# A minibinder for a RelE/ParE family toxin

The target is a type II toxin-antitoxin system RelE/ParE family toxin from Pseudomonadota.

Target sequence: MGTKPEVTRRLLVSESAEEDLRSISRYIATESDRATADAIRTGIISHCRRLADLPGTLGTERAELSPGLRSTPHKNYVMYFRYSGDRVEIVNVLDAHRDVAAHFSPQDDNG

Starting binder, 64 residues: NMSEENRKKKEDINFDYYDEEIKLGAKSYKEVKKKNPDVKKIDKLYAKMDKAEEKYFAEMEKLL

Backbone model:
């Protein structure tokens, strides 16, 4: 057991990802129970915290979906995220069994 | 230099973890949707996914 690292990235959860997590928690609570929903949400956040705490870059590059995007799974869910300097930003959390290409290619971005 | 070997090793570790999680996740999803889910089976599947995740981070820490 060492001391905690002195330098870690900040973990940021976007509004879109927060809504994803809320929808996931509601779905799991309905399909199973609240305790399971809480455990899955906690596991997702814990995994993302590890992404922020460890040096280097983790996850799989997903530049074909969006520039700089990366992905990593936890249970039935895939977290989509970016490294941005001293930060890790969670962009979305989506069901692993859904077509992510359809999710990331709606109408043109009106910017 | 070791950076190309580390890149390939990271790809393998990512692939193995993703593959294991998707396979176990599909099994747990199918069981959860049953009228009478077997809770012990779901718990075992979740424990296997937790173990795969711990292995993933342990392997990545060796490379980083």
């Amino acid at each position: 057991m060492g001391t905690k690292p002195e330098v870690t990235r900040r973990l940021l959860v976007s509004e879109s990802a927060e809504e994803d997590l809320r929808s996931i928690s509601r779905y799991i609570a309905t399909e199973s129970d609240r305790a399971t929903a809480d455990a899955i949400r906690t596991g997702i956040i814990s995994h993302c915290r590890r992404l922020a705490d460890l040096p280097g870059t983790l996850g799989t590059e997903r530049a074909e979906l969006s520039p700089g995007l990366r992905s990593t799974p936890h249970k039935n869910y895939v977290m989509y995220f970016r490294y941005s300097g001293d930060r890790v930003e969670i962009v979305n959390v989506l069901d692993a069994h859904r077509d992510v290409a359809a999710h990331f290619s709606p109408q043109d971005d009106n910017g | 230099n070791m950076s190309e070997e580390n890149r390939k090793k990271k790809e393998d570790i990512n692939f193995d973890y993703y593959d294991e999680e998707i396979k176990l996740g599909a099994k747990s999803y199918k069981e959860v949707k049953k009228k009478n889910p077997d809770v012990k089976k779901i718990d075992k599947l979740y424990a296997k996914m937790d173990k795969a995740e711990e292995k993933y981070f342990a392997e990545m820490e060796k490379l980083l």

All structures and outcomes here are computed, and none has been confirmed by experiment.

## Around the target's H47, P73 and K75

Step 1 makes Y46N and E53L, and predicted affinity falls far below that of the starting design. The binder's Y46 lies against the target's I40 and K75, while its E53 hydrogen-bonds to the target's H47 and H74. The variant cannot be placed reliably. Asparagine offers less surface and leucine cannot make those bonds, so either could be responsible.

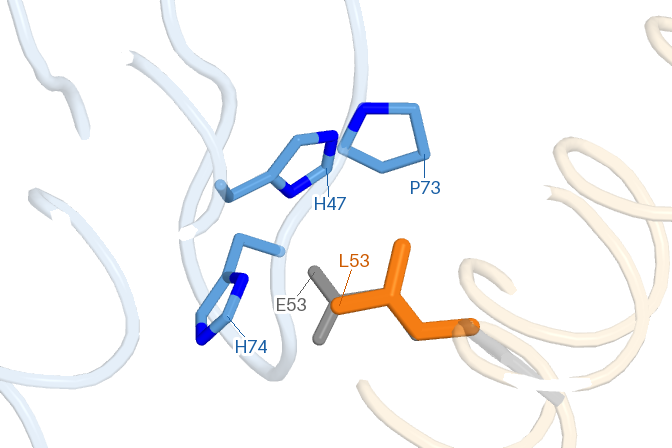
E53L near the target's H47, P73 and H74, with the old side chain gray, the new one orange and target residues blue. Here and below, any dashes link polar atoms that lie close in one sampled model; the text counts only contacts that most of the models share.

With Y17S and E21Q in step 2, the modelled binder appears to bind less tightly. Y17, on the first helix, touches the target's H47 and P73 and bonds to the P73 backbone; the small serine makes no consistent contact. The binder's Q21 still meets P73 but loses the glutamate's bond to the K75 backbone.

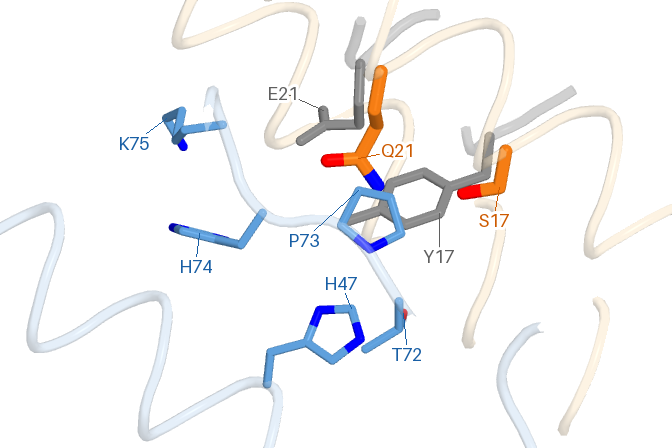
Y17S and E21Q with the target's H47, P73, H74 and K75.

In step 3, the computed effect of Y18D, A26E and E53F is a large reduction in binding. No dependable pose emerges. The binder gives up a ring against the target's P73 and, again, the carboxylate that serves the two histidines. Its A26 only grazes the target's N76.

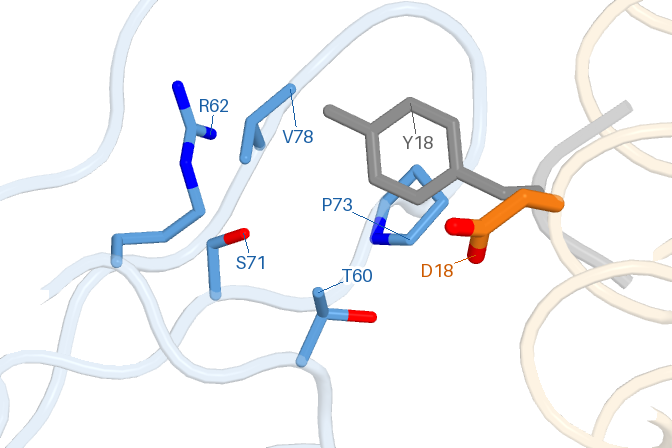
Y18D with the target's T60, S71 and P73.

## The second helix and the target's leucines

Step 4 brings S28Q and F57L, and the predicted interaction is badly undermined, leaving the placement uncertain. The binder's S28 hardly reaches the target, but its F57 sits among the target's H47, R50, L54 and L58. Leucine keeps the hydrophobicity but may lack the breadth to span all four.

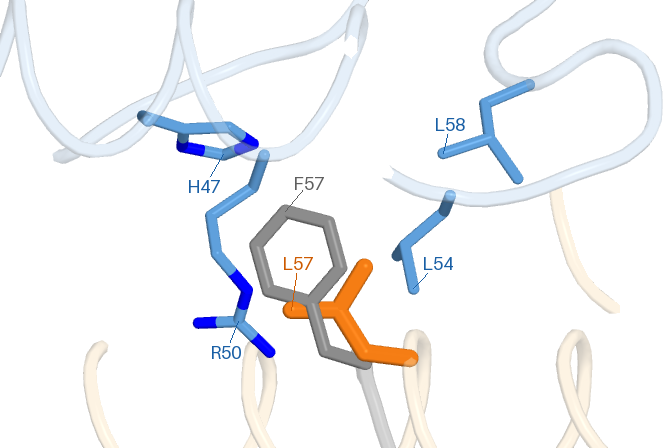
F57L with the target's H47, R50, L54 and L58.

Once Y29K, D50E and F57M are introduced in step 5, the modelled interaction weakens sharply. The binder's Y29 is peripheral here, but the other edits lengthen the acid paired with the target's K75 and swap the F57 ring for a flexible chain. Without a trustworthy pose, their effects cannot be separated.

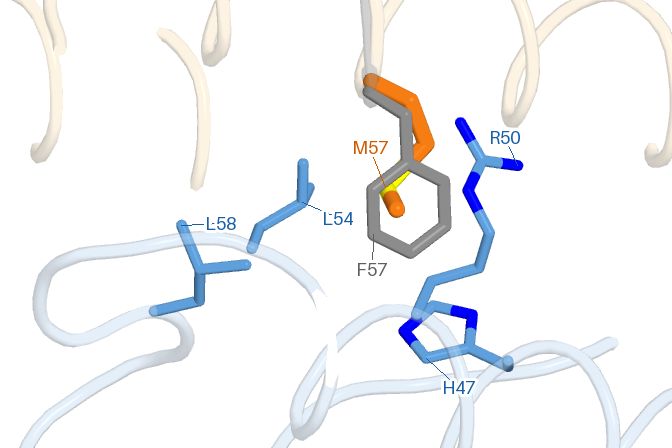
F57M, superposed on the earlier pose, with the target's H47, R50, L54 and L58.

Step 6 tries V32K and E53D, and computed affinity declines. The shorter D53 keeps the bond to the target's H74 but loses H47, suggesting that reach matters as well as charge. The binder's K32 merely brushes the target, and new bonds from its K10 and S28 to the target's T57 and N76 apparently do not compensate.

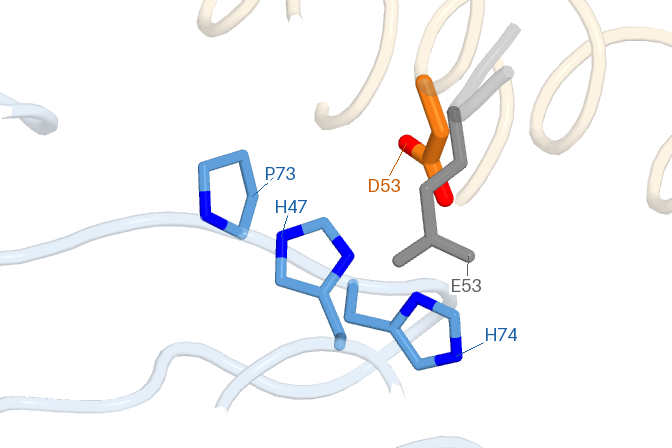
E53D with the target's H47, P73 and H74.

## The target's T57–T60 loop and K75

With K10R and Y17H in step 7, the binder is predicted to bind far less tightly, and its position is unresolved. K10 bonds to the backbone of the target's T57, which arginine could in principle also do. Histidine is shorter than tyrosine and may be unable to bridge the target's H47 and P73.

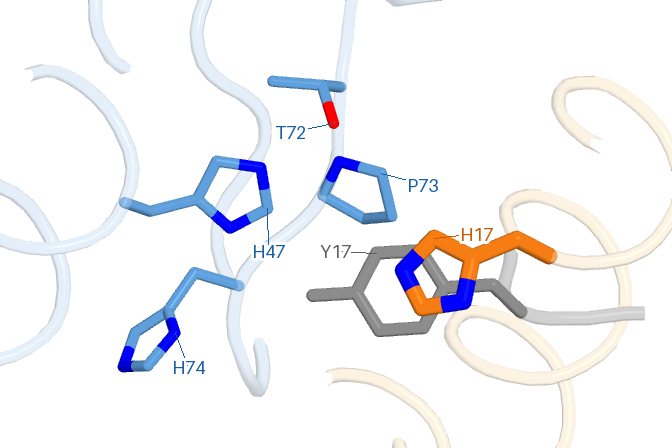
Y17H with the target's H47, T72, P73 and H74.

In step 8, the predicted effect of N14Q and Y46F is an improvement, and both are carried forward. The binder's Q14 keeps the bond to the target's G59 backbone, and its longer chain also rests against that glycine. F46 retains the contacts with the target's I40 and K75, so the tyrosine hydroxyl seems dispensable.

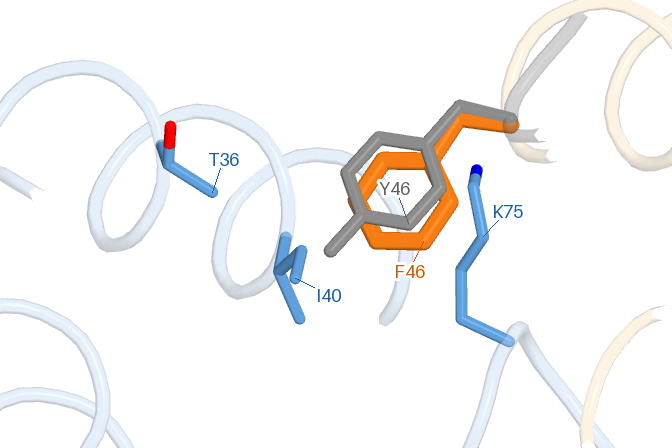
Y46F with the target's T36, I40 and K75.

Step 9 adds R7K, E21D and F46L, and the modelled interaction is reinforced, making this the best design so far. The binder's D21 keeps its contact with the target's P73 and its bond to the K75 backbone, and now touches H74 too. Neither residue at binder position 7 holds a steady contact, and L46 only skims the target's K75. The aspartate's closer fit is a plausible cause, though it is not isolated.

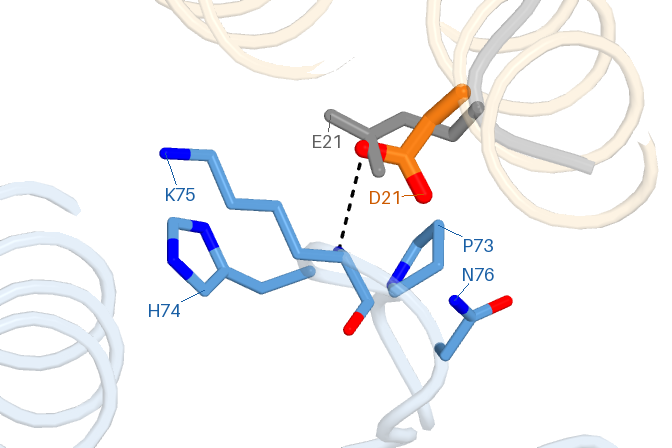
E21D with the target's P73, H74, K75 and N76.

Once Q14N and F57Q enter in step 10, predicted binding weakens drastically, with no credible pose. The binder's F57 here meets the target's H47, R50, L51 and L54, a surface ill suited to a polar amide. Since the starting design docks with N14, F57Q is the likelier cause.

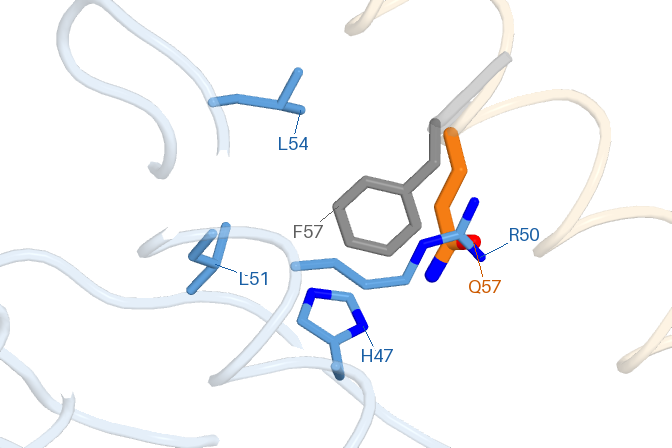
F57Q, superposed on the earlier pose, with the target's H47, R50, L51 and L54.

## The margins of the interface

Step 11 makes I22T and E61N, and computed affinity drops far below the best design so far. The binder's E61 forms a salt bridge with the target's R50 and touches L54, while its I22 just reaches P73. Asparagine removes that charge pairing, but such modest contacts do not fully explain why the complex becomes so uncertain.

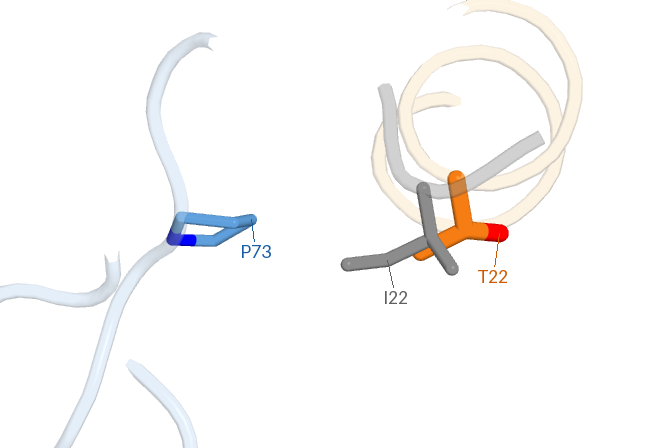
I22T, superposed on the earlier pose, beside the target's P73.

With K10R, Y29F and Y56F in step 12, the modelled binder appears to hold the target less tightly. R10 bonds to the target's P55 backbone instead of T57. F29 keeps the tyrosine's contact with the target's H97, and F56 loses a few faint ones. Despite small gains elsewhere, the binder's Y17 and D21 both leave the target's P73, which may be the real cost.

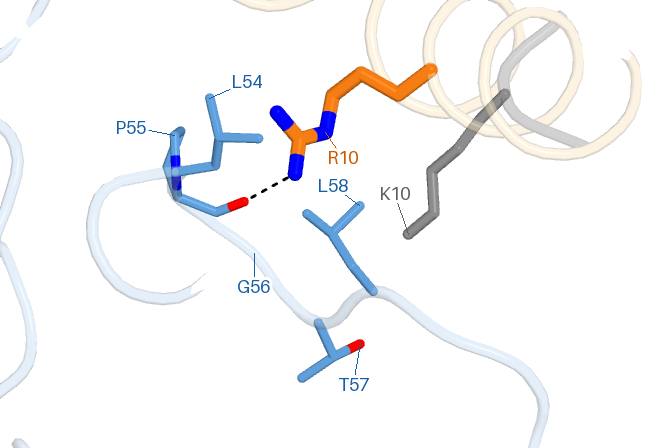
K10R with the target's P55, T57 and L58.

In step 13, the computed effect of K10Y and S28L is an improvement, and both are kept. Y10 bonds to the backbone at the target's T57 and G59 and lies against L58, combining a polar tip with a hydrophobic ring. L28 reaches the target's I40 and K75, adding nonpolar contact that serine could not supply. The binder's Y17 and D21 gain bonds to the target's H74, while its E53 loses one, D21 leaves P73, and the E61 salt bridge disappears.

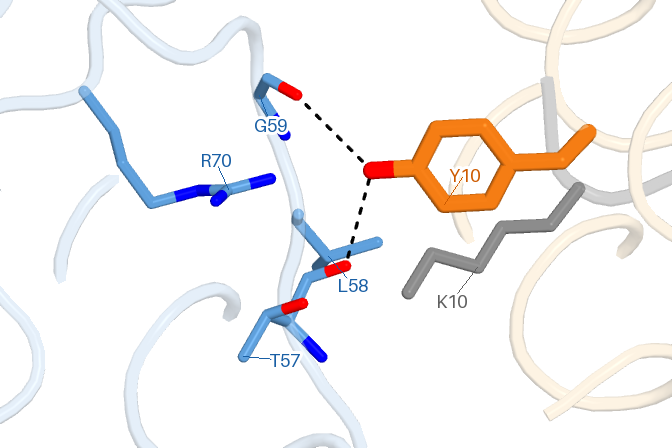
K10Y with the target's T57, L58, G59 and R70.

## The first helix along the target's S71–H74 strand

Step 14 introduces Y17V, Y18P and V32K, and the predicted interaction is severely undermined, with no reliable placement. By now the binder's Y18 bonds to the target's T60 and S71 and covers T72 and P73, beside Y17. Both rings and their hydroxyls go at once, and proline probably disturbs the helix as well. The binder's V32 touches only the target's S32.

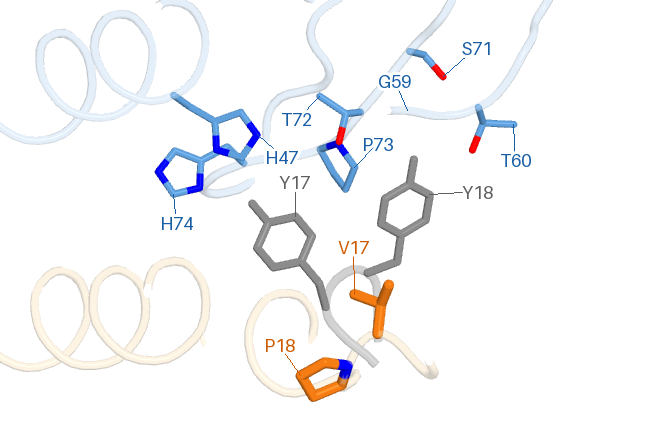
Y17V and Y18P, superposed on the earlier pose, with the target's H47, T60, S71, P73 and H74.

Once Q14Y, L28M and F57I are made in step 15, the modelled interaction weakens greatly and the pose is in doubt. The binder's Q14 fits against the target's G59 and T60, bonding to both, and a tyrosine may crowd that loop. Methionine alters the contact with the target's I40 and K75, and branched isoleucine probably cannot cover what the F57 ring does.

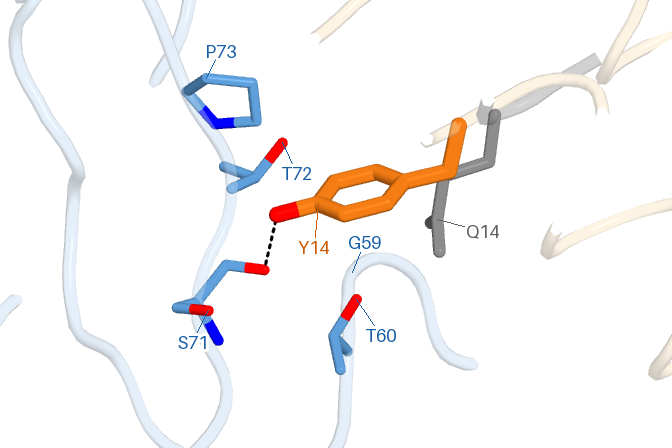
Q14Y with the target's G59, T60, S71 and P73.

Step 16 combines Y17G, I22H and F57M, and predicted affinity declines steeply, again without a settled pose. The binder loses both rings that meet the target's H47, and a more polar side chain replaces the isoleucine against P73. Glycine may also loosen the first helix.

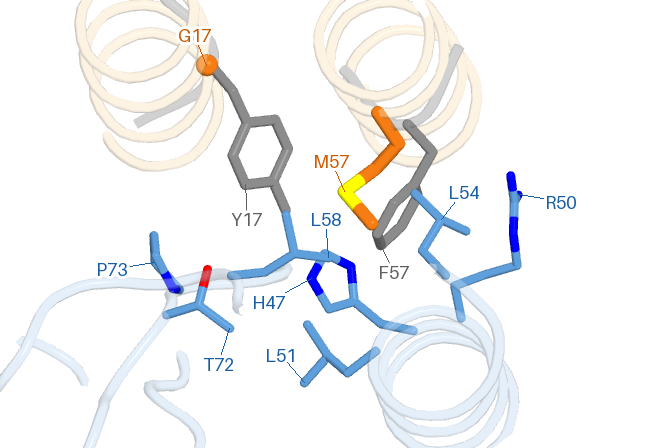
Y17G and F57M, superposed on the earlier pose, with the target's H47, L54, L58 and P73.

## The binder's turn and the target's helices

With Q14M, Y29E and V32L in step 17, the binder is expected to bind less tightly. M14 still touches the target's G59 but loses both hydrogen bonds. E29 gives up the tyrosine's contacts with the target's Y27 and N76 and sits near its D95, where like charges should repel. L32 makes only glancing contacts, and the binder's P37 and I42 lose the target's S32 and T36.

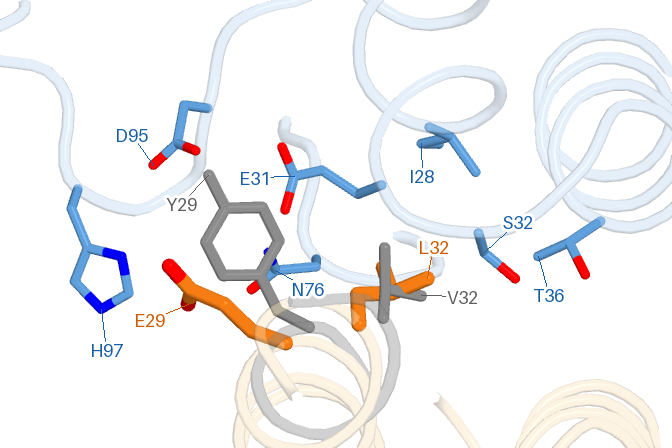
Y29E and V32L with the target's S32, T36, N76 and D95.

In step 18, the computed effect of V32H and F57D is about neutral, and neither is carried forward. The binder adopts a different pose, in which H32 touches the target's A35 and bonds to T36, while D57 has no lasting contact. This says little about whether the original site tolerates aspartate.

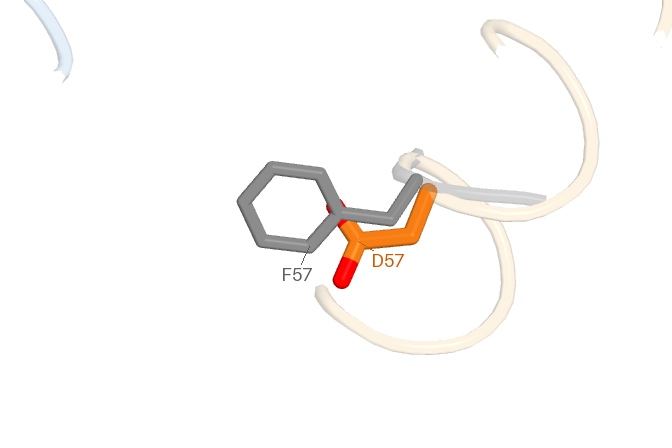
F57D, with the previous binder superposed on the variant's pose and no target residue near enough to draw.

## What the target asks of a binder

The best design is the one from step 13, carrying R7K, K10Y, N14Q, E21D, S28L and Y46L. It has a confidently modelled interface and is predicted to bind far better than the start.

Final sequence: NMSEENKKKYEDIQFDYYDEDIKLGAKLYKEVKKKNPDVKKIDKLLAKMDKAEEKYFAEMEKLL

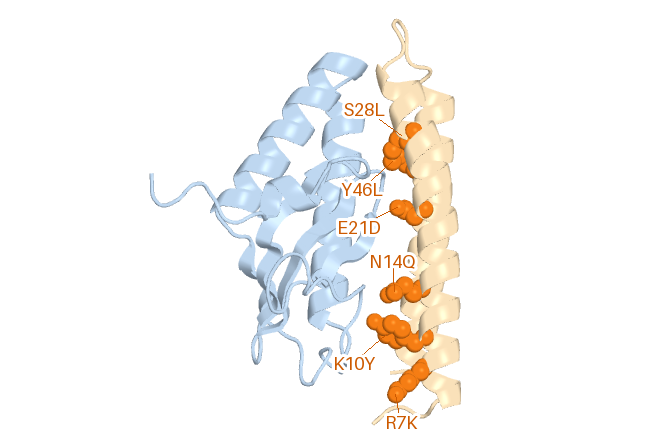
The final complex, with the target pale blue, the binder pale orange and side chains that differ from the start as orange spheres.

Every step changes several residues, so the preferences at single positions are inferences. On the binder's first helix, the predictions favor side chains that both cover surface and hydrogen-bond: Y10 and Q14 along the target's T57–T60 loop, and Y17 and Y18 around its P73. They also favor a short acid at binder position 21 for the target's H74–K75 backbone, and leucine at 28 for its I40 and K75.

On the second helix, they favor D50 opposite the target's K75, the full reach of E53 toward H47, and the F57 ring among H47, R50, L54 and L58. Binder position 46 accepts phenylalanine or leucine.

The predictions argue against shrinking the binder's Y17 or Y18, making position 53 hydrophobic, or placing an acid near the target's D95. Replacing F57 also looks risky: every variant that does so loses the original pose, and only the one that finds another holds its predicted affinity.